Mutations in a minibinder against a DUF3843 family protein

The target is a DUF3843 family protein from Bacteroidota.

Target sequence: MNKAINLDIDKEYISAIKKYEEEIEKGPTIEKFANLAFLYWAFAAEQIEFNLPNGISDEWSIIGGDKFVLILEKGLSVFPDSLELAFWKRYFAYRLFLSDFSEEDCKEMISENKVIDSLVPYFFLNMFDENTYSKQIATLREICVDIPTAKNLYILTFIGSQL

Starting minibinder, 80 residues: MDLLEAVILVKERILEWVAEGNVDDEKVADFLRNFVSEEATENIVKHYRRYMESGDVQDLNDLLGLVVVFLVKTYKELAQ

Co-folded model of the target and the binder:
Amino acid sequence: MNKAINLDIDKEYISAIKKYEEEIEKGPTIEKFANLAFLYWAFAAEQIEFNLPNGISDEWSIIGGDKFVLILEKGLSVFPDSLELAFWKRYFAYRLFLSDFSEEDCKEMISENKVIDSLVPYFFLNMFDENTYSKQIATLREICVDIPTAKNLYILTFIGSQL
Amino acid sequence: MDLLEAVILVKERILEWVAEGNVDDEKVADFLRNFVSEEATENIVKHYRRYMESGDVQDLNDLLGLVVVFLVKTYKELAQ
């Protein structure tokens, strides 16, 4: 049986989405929610750099635009303390709707979270201050290179893939 | 017009204006008002201006994504 994350890594993105939804129903995890929400968001919001090279149609852009917020909200209802899900929700709103999301807002999000379940927010902090978070960025890079889902490949475009 | 046709039409028109490079914001807004709310129109025009000033492909991605998201929202509201 091919897992959703393996389909994601293999760039079978439409199949990965269907499998993530199935797996979430049986055993939800933060990782499954984050990966699924990212794929839906990318279908809608990364049309030039993601959809075109991967052959993702406008019909899937519509589906993605409809679903990415719903998946994040569902994930946060199950995992209300998830740093990564909270981060992606703020980041997607910032990128797409120009909502406020400052360096300070991101630092507060990290400091107020009881459980640090992800290094993902550090890619955003690194945009403002390249020196302070070099250890976190090095670890994040290793994770993204090792597990190259669409979400992790996106992060690598900002922090570089050189180990 | 169905949602897919609207998405294709609006994206094509915006990309034509991006390539043209000298289309004022009110012309873009007047077109968009035929498809989405005034609030959505203002947000899309803001993204259009941001991309035209930056030249950053990420801003173009955001602009096209916003078009899709607001058209989806509009059509869902009409279906109710």

All structures here are predicted, and every binding outcome is computed from them rather than measured.

The first mutant, L64Q in helix 4 of the binder, is predicted to bind far more weakly than the starting design, which remains the baseline. The leucine rests against target I48 and makes a backbone hydrogen bond to target Q47. Glutamine still touches Q47 but loses both interactions, and binder N61 loses its hydrogen bond to target E49. A polar amide is probably a poor partner for the hydrophobic I48.

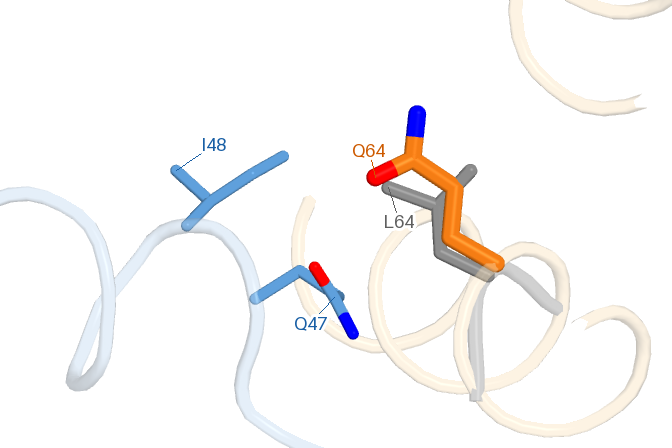
L64Q is shown near target Q47 and I48, with the old side chain in gray, the new one in orange and target residues in blue. These views use one predicted model apiece and draw its polar contacts as dashes; the text goes by what most predictions agree on, which may be fewer bonds.

K46I, in helix 3, is predicted to be neutral and is not kept. Lysine and isoleucine both lie against target L98, so the aliphatic part of the lysine may already supply what this contact needs.

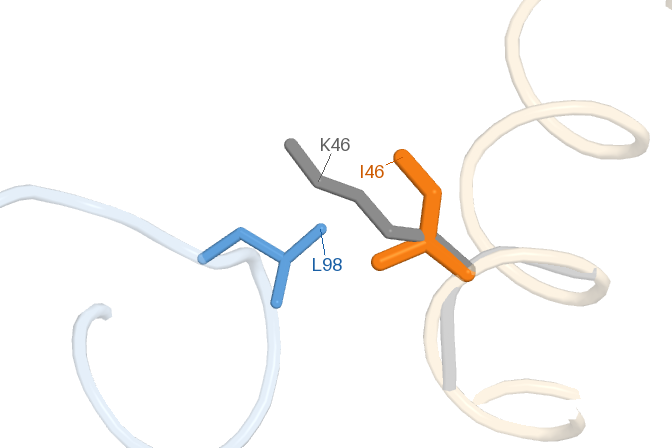
K46I is shown beside target L98.

D59S, in helix 4, leaves predicted binding about the same, and the baseline stands. Neither aspartate nor serine has a lasting contact with the target, which fits the lack of effect.

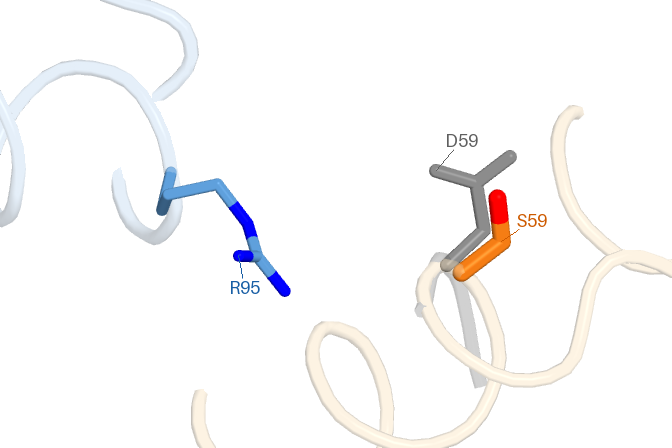
D59S is shown with target R95.

L64V is predicted to bind worse and is dropped. Like glutamine, valine touches target Q47 but gives up the backbone hydrogen bond and the contact with target I48. A new hydrogen bond from binder H47 to the backbone of target R95 does not compensate. Hydrophobicity alone seems insufficient here, and the longer reach of leucine probably matters.

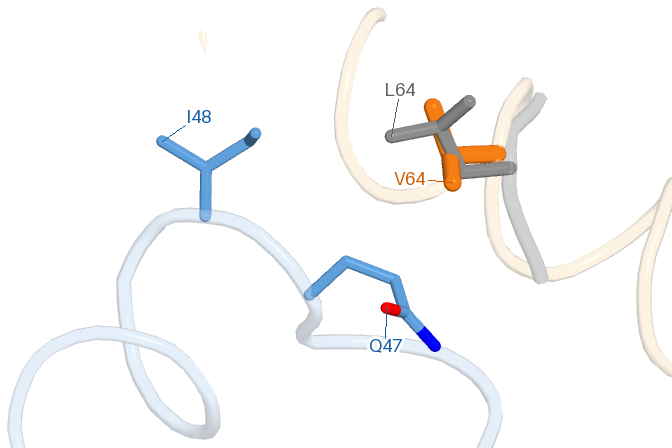
L64V is shown next to target Q47 and I48.

With V57K, in helix 4, the design is less likely to bind, by the model, so valine stays. Valine sits against target I48 and E49, whereas lysine meets only E49. Binder Q58 and N61 lose hydrogen bonds to E49, and binder D62 fits less closely against target R95, although N61 gains a bond to the E49 backbone and binder L64 gains contact with target Q47. Lysine forms no salt bridge with the nearby glutamate, and its charge may instead unsettle the surrounding polar contacts.

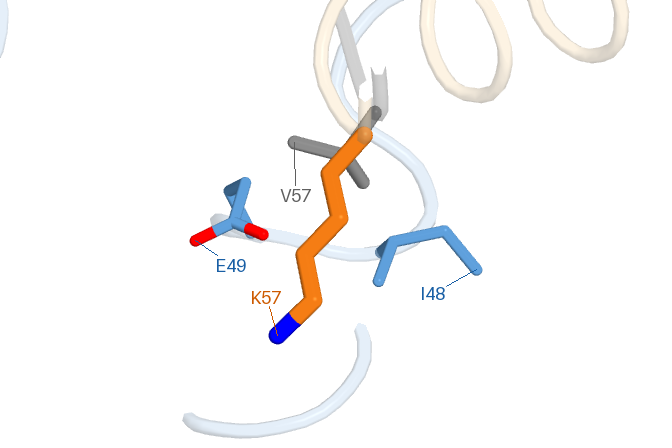
V57K is shown with target I48 and E49.

D62N, also in helix 4, is predicted to bind more tightly. The aspartate forms a salt bridge with target R95 but lies near the like charge of target E46. Asparagine stays against R95 and hydrogen bonds to its side chain and backbone, while binder Q58 loses its bond to target E49. In this setting, the new bonds and the relief from repulsion plausibly outweigh the lost salt bridge. The mutant becomes the baseline.

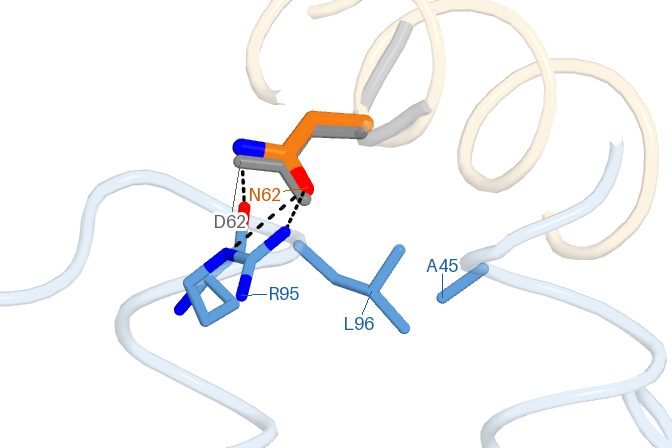
D62N is shown among target A45, R95 and L96.

At the neighbouring position, N61D is predicted to be beneficial, making D62N+N61D the baseline. Asparagine hydrogen bonds to target E46 and E49 and to the backbone of target Q47 and I48. Aspartate bonds to the backbone of Q47, I48 and E49 and nestles along the target from A45 to I48, while binder V68 gains contact with target I62. Backbone NH groups are good partners for a carboxylate, which may explain why an acid suits this loop despite the nearby charges of E46 and E49.

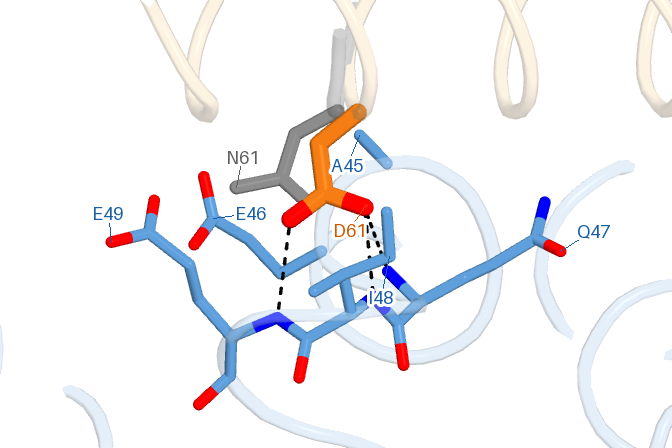
N61D is shown along target A45, E46, Q47, I48 and E49.

V68K, further along helix 4, is predicted to bind far worse and is discarded. Valine lies against S61 and I62 on a target helix. The mutant cannot be placed reliably on the target, so its contacts are unknown. One possibility is that a long, charged side chain does not fit where the two helices meet.

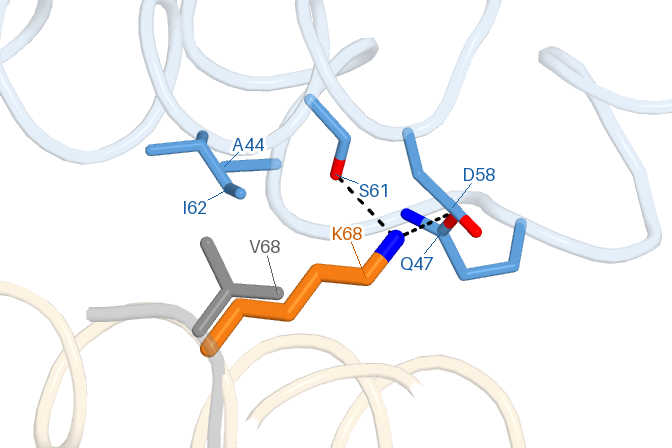
V68K is shown with target A44, Q47, D58, S61 and I62.

The K46M mutant is about as likely to bind as the baseline, by the model, and is not carried forward. In this background lysine only grazes target L98, and methionine does the same. Again, a more hydrophobic residue brings no apparent gain here.

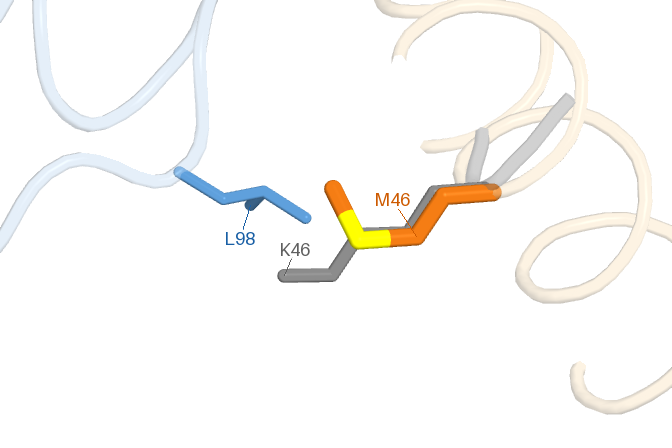
K46M is shown near target L98.

Q58M, in helix 4, is predicted to be neutral, so glutamine is retained. It makes only glancing contact with target E49 and R95, whereas methionine settles against target R95 and F158, and binder N62 also gains contact with R95. The contacts do not explain why this extra packing brings no benefit.

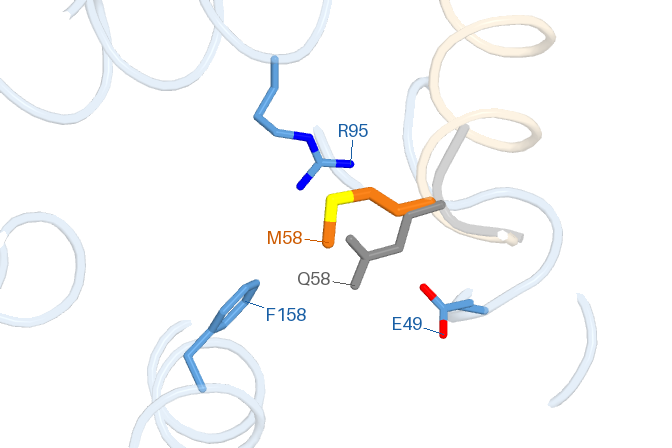
Q58M is shown with target E49, R95 and F158.

The reversion N62D is predicted to bind about as well as the baseline, which keeps asparagine. A hydrogen bond to the backbone of target R95 gives way to close contact and a salt bridge with that residue. The earlier advantage of asparagine is not seen with binder D61 present, suggesting that the preference depends on its neighbours.

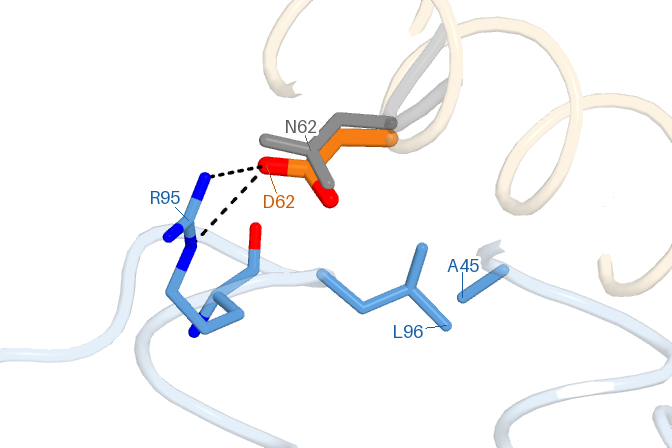
N62D is shown beside target A45, R95 and L96.

L66A, in helix 4, is predicted to bind better, and the baseline becomes D62N+N61D+L66A. Leucine contacts target L96 and F97, while alanine just brushes L96. Binder N43 in helix 3 now meets target F97 and L98 and hydrogen bonds to the F97 backbone. Meanwhile, binder R50 loses contact with L98, and binder N62 loses its bond to the backbone of target R95. The smaller side chain may let this stretch of the target settle against helix 3.

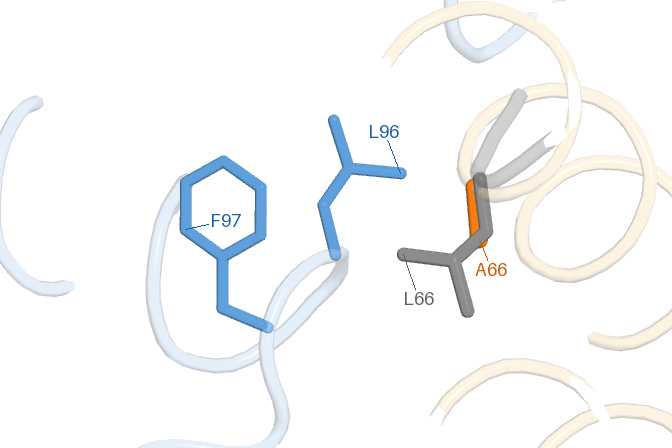
L66A is shown with target L96 and F97.

D61Y is predicted to be strongly deleterious and is rejected. Tyrosine touches target E46, I48 and E49 and hydrogen bonds to E49, but the aspartate's bonds to the backbone of target Q47, I48 and E49 disappear. Binder V57 also loses contact with I48 and E49. The ring is probably too bulky for this site, and it offers no substitute for the carboxylate.

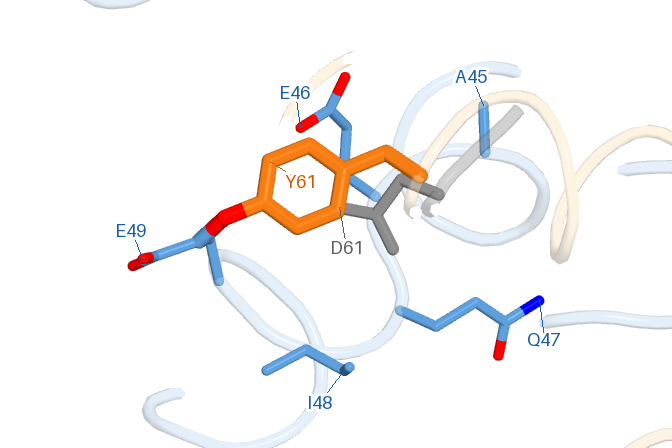
D61Y is shown against target A45, E46, Q47, I48 and E49.

Predicted binding is essentially unchanged by V57L, and the baseline keeps valine. Leucine maintains contact with target E49 but loses target I48. Since lysine also loses I48, its worse result more likely reflects its charge or its effect on neighbours than that missing contact.

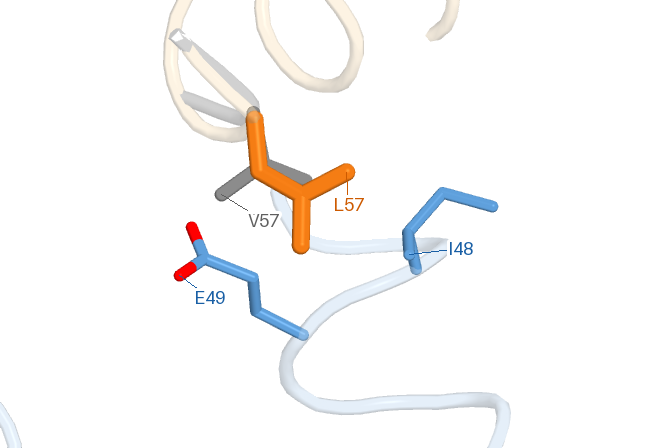
V57L is shown beside target I48 and E49.

D61E is predicted to be neutral and is not adopted. Like aspartate, glutamate lies against target E46, Q47 and I48 and hydrogen bonds to the backbone of target Q47, I48 and E49, with the same like charges nearby. This supports the idea that the carboxylate matters more than the exact length of the side chain.

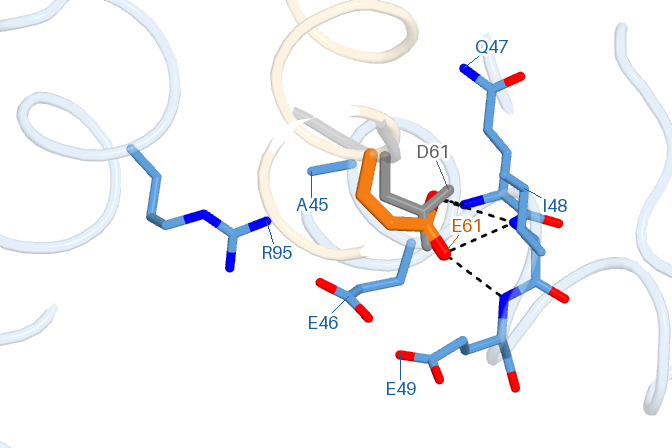
D61E is shown with target A45 through E49 and R95.

The best design overall is N61D+D62N+L66A. It is predicted to bind far more tightly than the starting design, and its interface is modelled with confidence.

Final sequence: MDLLEAVILVKERILEWVAEGNVDDEKVADFLRNFVSEEATENIVKHYRRYMESGDVQDLDNLLGAVVVFLVKTYKELAQ

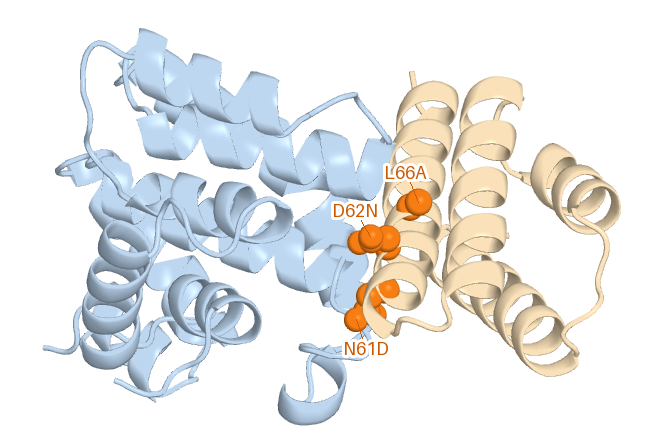
The final complex is shown with the target in pale blue, the binder in pale orange and the side chains of N61D+D62N+L66A as orange spheres.

Against this target, the predictions favor a binder whose helix 4 engages the target loop from E46 to E49. They call for aspartate or glutamate at binder position 61 to bond to the loop backbone, leucine at 64 to reach target I48, and a compact hydrophobic residue such as valine at 68 beside target S61. Alanine is preferred to leucine at binder position 66, possibly because it lets binder N43 reach target F97 and L98. Valine and leucine both serve at binder position 57, as do asparagine and aspartate at 62 once D61 is present. The mutations tried at binder positions 46, 58 and 59 make little difference.

Other modelled contacts are untested by mutation. Binder L3, L4, V7 and V72 surround target I62, binder L60 meets target I48, and binder V69 and F70 cover target F97. Binder H47 bonds to the backbone of target L96, and binder K11 and K76 form salt bridges with target D58 and D66, respectively.

On the binder, the predictions argue against a bulky tyrosine at 61, a polar or shorter residue at 64, and lysine at 57 or 68, even with acidic target residues close by.